How does an antibody grip a surface where long, charged side chains lie among small polar groups and exposed hydrophobic ones? Every polar group it covers gives up water and needs a partner in exchange. That is the problem posed by this patch of strands and loops on the SET domain of Set5, a histone-lysine N-methyltransferase from Schizosaccharomyces pombe.

The target: YETEIYKVVPIPNKGMGMIAKVKIPVGTRIFAETPLIRTKSDAKEIEEALSTKTKEEQEAFHRLFNAHPDTMGPFLGPFYSNALTIDETKGGMFLLGSRMNHDCSPNVKHTWNPRLDQVTVHAVRDIEAGEEILTTYI

The starting antibody Fv: VH: QVQLVQSGAELKKPGSSVKVSCKASGYTFNDYNMNWVKQAPGQGLEWIGRILLIFDGVHYNQDFKDKATLTVDKSTNTAYMELSSLRSEDTAVYYCARSDDIDLIDWGQGTLVTVSS VL: DIQMTQSPSTLSASVGDRVTITCKASENINKFLSWYQQKPGKAPKLLIYGASKLETGVPSRFSGSGSGTDFTLTISSLQPDDFATYYCGQGFQIPWTFGQGTKVEVK

All structures and effects here are computed by a predictive model, with nothing measured in a laboratory. Antibody residues carry VH or VL and are numbered sequentially along each chain; unprefixed residues belong to the target.

## Candidate 1

VH D101, in CDR-H3, forms a salt bridge with R29 and hydrogen-bonds to H122. What does VH D101->N do?

Prediction: The modelled interface deteriorates sharply, and no reliable pose emerges. Asparagine keeps roughly the same shape, so the lost charge probably matters.

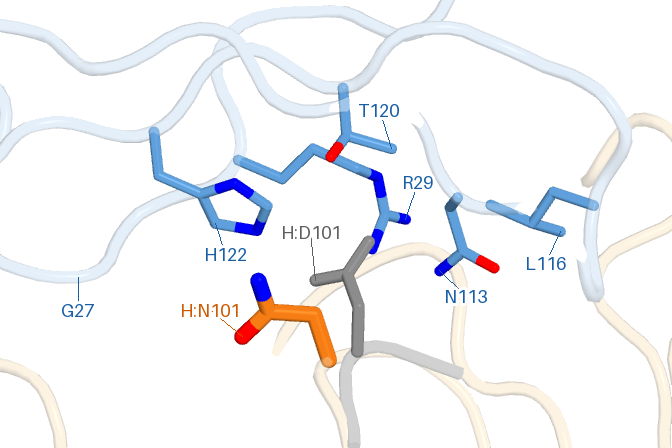
VH D101->N overlaid on the earlier pose near R29 and H122, with the old side chain gray, the new one orange and target residues blue. The close-ups each come from a single predicted structure, whose polar contacts are dashed; some don't hold up in repeat predictions, and the text doesn't count them.

## Candidate 2

VH I105 rests against R115. How does an aromatic ring fare here, with VH I105->Y?

Prediction: The mutation is predicted to be damaging. The antibody cannot be placed with confidence, so crowding by the ring is only a possible explanation.

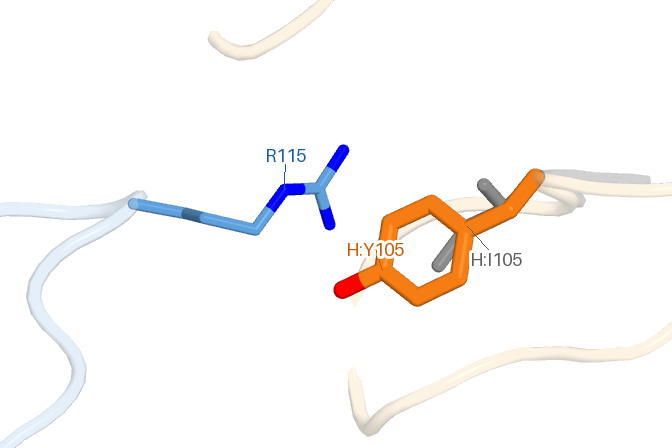
VH I105->Y overlaid on the earlier pose beside R115.

## Candidate 3

What if that same neighbour of R115 becomes smaller and polar, through VH I105->T?

Prediction: The modelled interface improves, making this the running best. Threonine only grazes R115, and VH D101 stops packing against H122. The contacts do not explain the gain, though a small polar group may suit these charged surroundings.

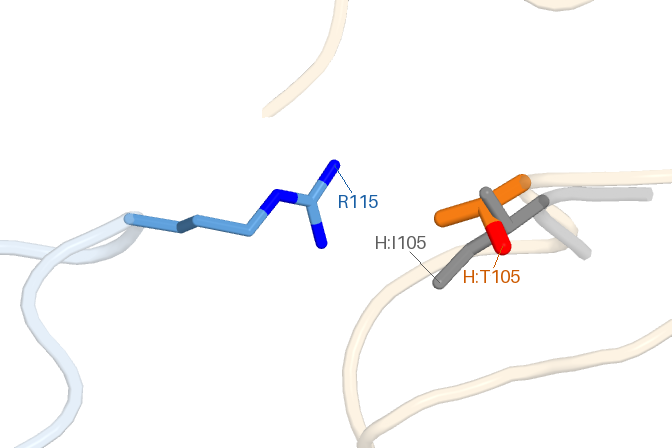
VH I105->T beside R115.

## Candidate 4

VH R50, in CDR-H2, just brushes G27. What follows from VH R50->N?

Prediction: Predicted binding is weaker. Asparagine makes no lasting target contact. So faint a touch hardly explains the loss; the arginine may help support the antibody's own loops.

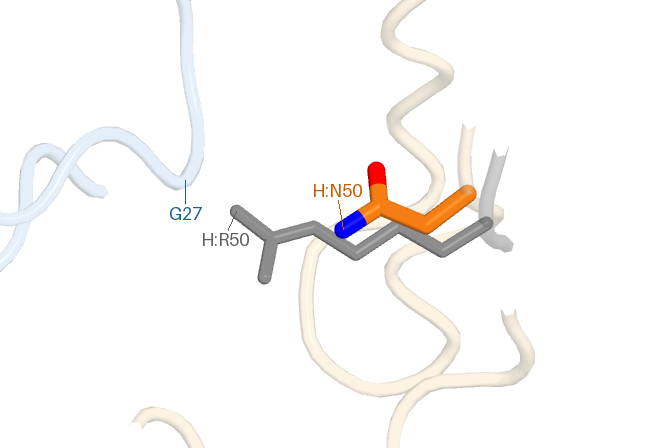
VH R50->N near G27.

## Candidate 5

VL F32, in CDR-L1, lies against R29 and L116. What happens when VL F32->W enlarges the ring?

Prediction: The predicted effect is positive, and the mutation is kept. Tryptophan holds both contacts and also reaches A32, plausibly filling the space better. VH D100 gains a hydrogen bond to N113, and VH D101 gains bonds to N113 and T120, while CDR-H2 loses contacts with V26 and G27. Some of the benefit may come from this wider adjustment.

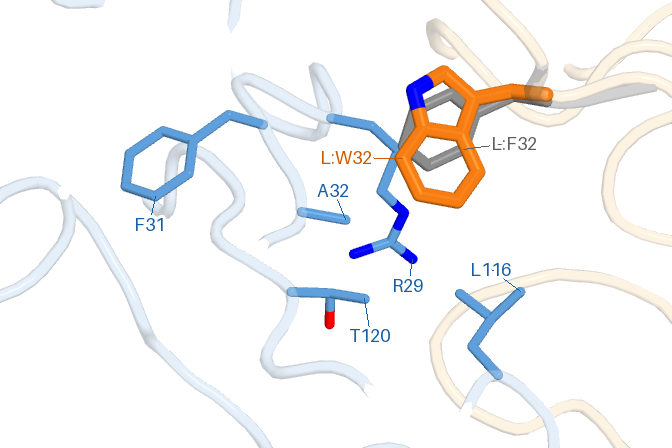
VL F32->W near R29, A32 and L116, with the old binder overlaid on the new pose.

## Candidate 6

VH T105 grazes R115, while the framework residue VL Y49 packs against R115 and L116 and hydrogen-bonds to the R115 backbone. How do VH T105->K and VL Y49->H fare together?

Prediction: The pair is predicted to be severely damaging, leaving no trustworthy pose. Lysine may repel R115, and histidine may be too short for the backbone bond, but their effects cannot be separated.

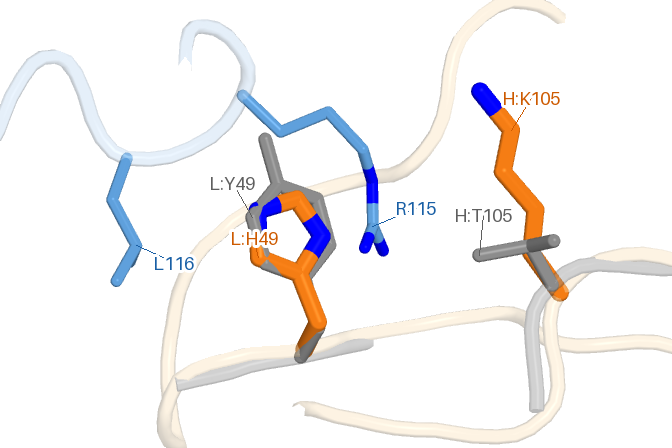
VL Y49->H and VH T105->K overlaid on the earlier pose near R115 and L116.

## Candidate 7

In CDR-H2, VH I54 has no steady partner on the target, and VH F55 leans on K109. What comes of VH I54->T with VH F55->Y?

Prediction: Predicted binding is stronger, and both mutations join the running best. Tyrosine contacts V124 as well as K109, while threonine remains unengaged. Either the added packing or the removal of an unused hydrophobic side chain could be responsible.

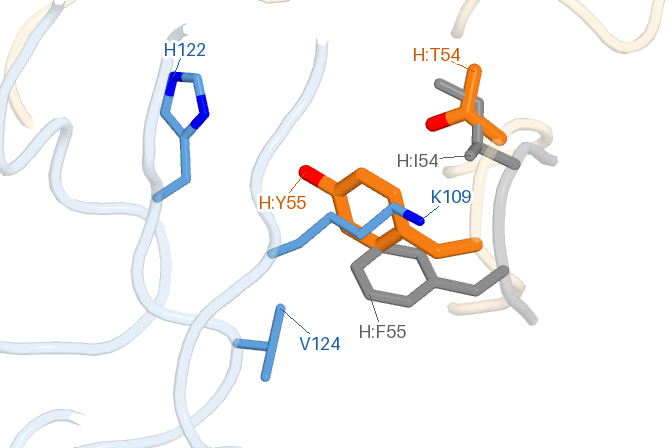
VH F55->Y and VH I54->T, with K109, H122 and V124.

## Candidate 8

VH I102 touches N113 and L116, and VL W32 covers R29, A32 and L116. What if both shrink, through VH I102->V and VL W32->I?

Prediction: The predicted effect is strongly negative, and the pose becomes uncertain. Trimming two neighbours of L116 probably removes too much hydrophobic contact.

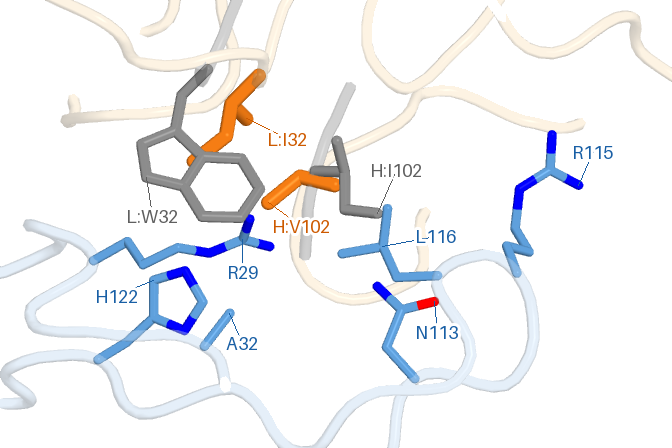
VH I102->V and VL W32->I near R29, A32, N113 and L116.

## Candidate 9

And what of VH I102->V alone, which takes one carbon from the side chain touching N113 and L116?

Prediction: The modelled interface deteriorates, though less than with the pair. Valine still meets L116, but both it and VH D101 lose their packing against N113. Isoleucine's extra reach seems to help seat the loop.

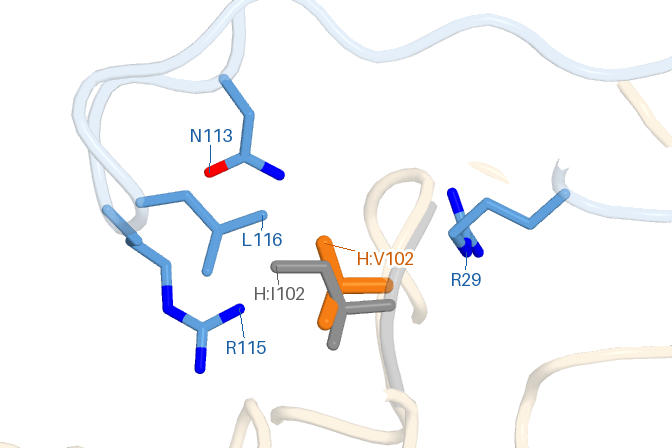
VH I102->V near N113 and L116.

## Candidate 10

VH T105 scarcely meets R115, whereas VL W32 spans R29, A32 and L116. Where does VH T105->L with VL W32->I lead?

Prediction: Predicted binding is far weaker, with no dependable pose. Both candidates containing VL W32->I fare very poorly, which casts suspicion on losing the broad ring, although that mutation is never tested alone.

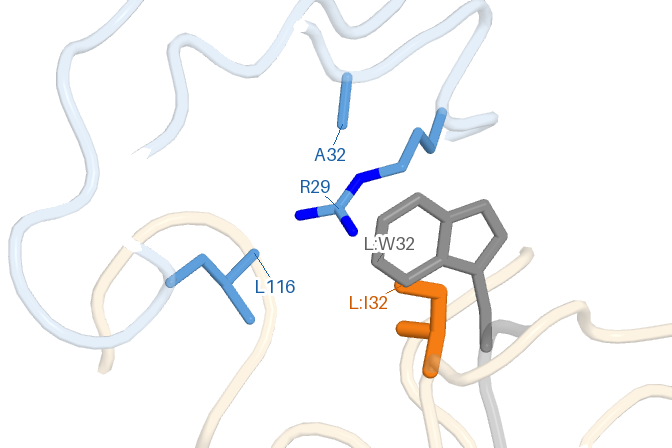
VL W32->I near R29, A32 and L116.

## Candidate 11

VH L53 makes no consistent target contact, and VL G91, in CDR-L3, lightly touches R29. What do VH L53->F and VL G91->A bring?

Prediction: The combination is predicted to be advantageous, and both are carried forward. The alanine's backbone hydrogen-bonds to R29, while phenylalanine finds no steady partner. Alanine is less flexible than glycine and may steady that bond, but an indirect contribution from VH F53 remains possible.

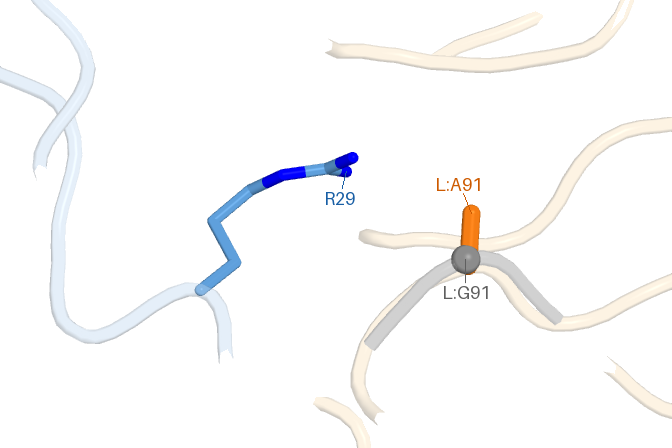
VL G91->A beside R29.

## Candidate 12

VH D100 forms a salt bridge with R115 and a hydrogen bond with N113. VH D101 now bonds to N113 and T120 and, through its backbone, to R29 and H122. How does the interface respond to VH D100->R with VH D101->E?

Prediction: The modelled interface deteriorates greatly. The pose shifts, the new arginine finds no stable contact, and VH I102 loses its hold on R29, N113 and L116. Glutamate keeps the bonds to N113 and T120 and forms a salt bridge with R29. Reversing a charge beside R115 is a likely cause, though the longer acid may contribute.

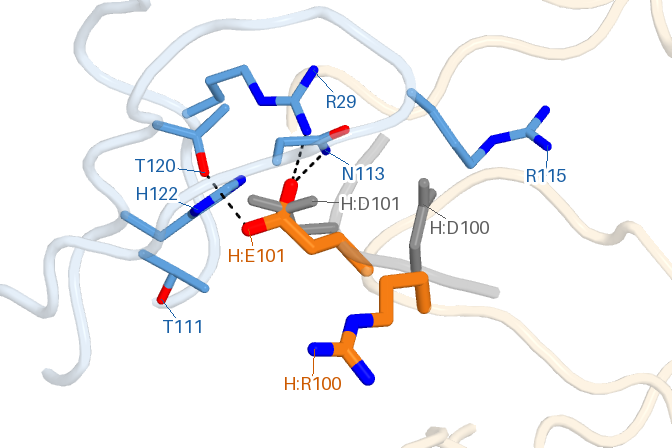
VH D101->E and VH D100->R near R29, N113, R115 and T120.

## Candidate 13

VH D101 nestles among N113, T120 and H122, while VL Y49 packs against R115 and bonds to its backbone. What about VH D101->E with VL Y49->A?

Prediction: Here the predicted effect is large and negative. Glutamate retains most of the hydrogen bonds, though not the backbone bond to R29. Alanine only skims R115 and L116, and packing is also lost between VH D100 and R115 and between VL W32 and L116. Removing the tyrosine may loosen the grip on this target loop, but either mutation could be at fault.

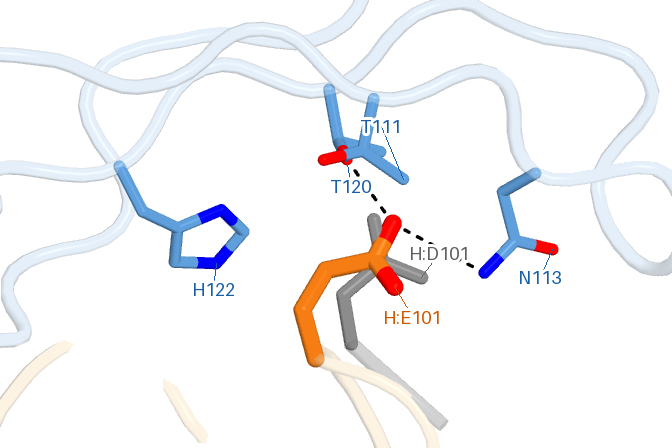
VH D101->E among T111, N113, T120 and H122.

## Candidate 14

VH D103 makes a salt bridge with R115, and VL K53 rests on L116. What results from VH D103->H with VL K53->R?

Prediction: Predicted binding is much weaker. The new arginine adds a hydrogen bond to the L116 backbone, but histidine hardly reaches R115, and the positive VH R98 now lies close to that target arginine. The lost salt bridge plausibly outweighs the added bond.

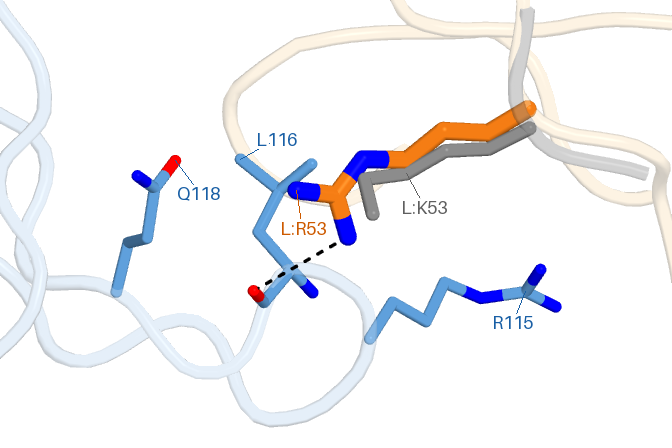
VL K53->R near R115, L116 and Q118.

## Candidate 15

How does VH D103->T fare alone, replacing that same partner of R115 with a small neutral residue?

Prediction: It is predicted to be highly damaging. Threonine makes no steady target contact, and VH R98 again sits near R115. As with the previous candidate, VH D100 stops packing against R115 and VH D101 loses contacts with H122. The aspartate probably both anchors R115 and offsets the antibody's nearby positive charge.

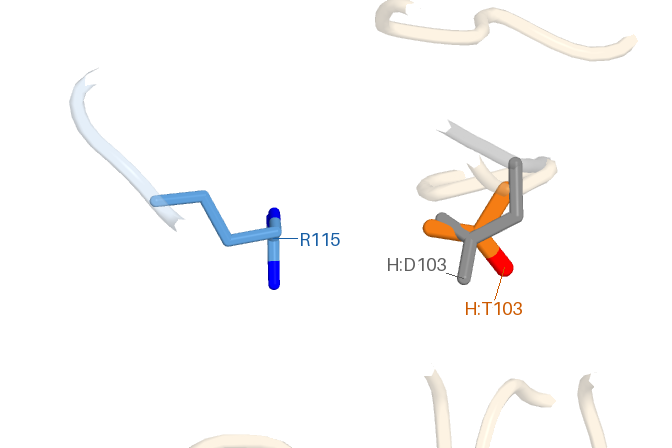
VH D103->T near R115.

## What does this target want?

The overall best is candidate 11, whose modelled interface is confident and far better than the starting one. It carries VH L53->F, VH I54->T, VH F55->Y, VH I105->T, VL F32->W and VL G91->A.

Its sequence: VH: QVQLVQSGAELKKPGSSVKVSCKASGYTFNDYNMNWVKQAPGQGLEWIGRILFTYDGVHYNQDFKDKATLTVDKSTNTAYMELSSLRSEDTAVYYCARSDDIDLTDWGQGTLVTVSS VL: DIQMTQSPSTLSASVGDRVTITCKASENINKWLSWYQQKPGKAPKLLIYGASKLETGVPSRFSGSGSGTDFTLTISSLQPDDFATYYCGQAFQIPWTFGQGTKVEVK

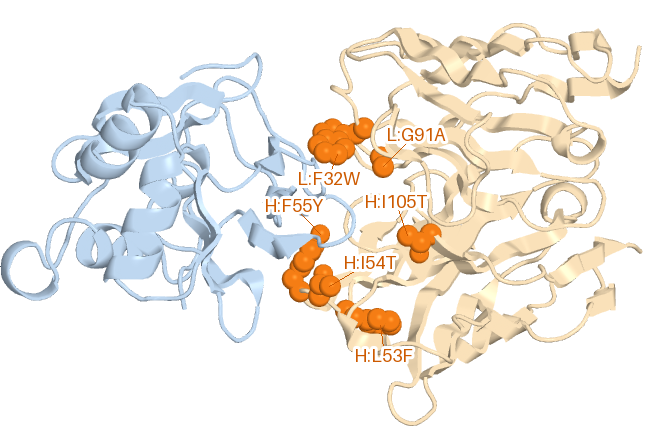
The final complex, with the target pale blue, the binder pale orange and side chains that differ from the start as orange spheres.

The predictions favor acids around R115, supplied by VH D100, VH D103 and VL E55, with the clearest evidence for VH D103. Beside them, VL Y49 holds the R115 backbone, and a small threonine suits VH position 105. They also favor aspartate at VH position 101, among N113, T120 and H122.

Around L116, the preference is for ample hydrophobic side chains, VH I102 and VL W32. R29 is held by that tryptophan and by backbone hydrogen bonds from VH I102, VL A91 and VL F92, while VH Y55 covers K109 and V124.

The predictions argue against neutralizing VH D101 or VH D103, shortening VH I102, placing tyrosine at VH position 105, or exchanging VH R50 for asparagine. With less certainty, since the evidence comes from paired mutations, they also discourage adding positive charge near R115 and shrinking the rings of VL W32 or VL Y49.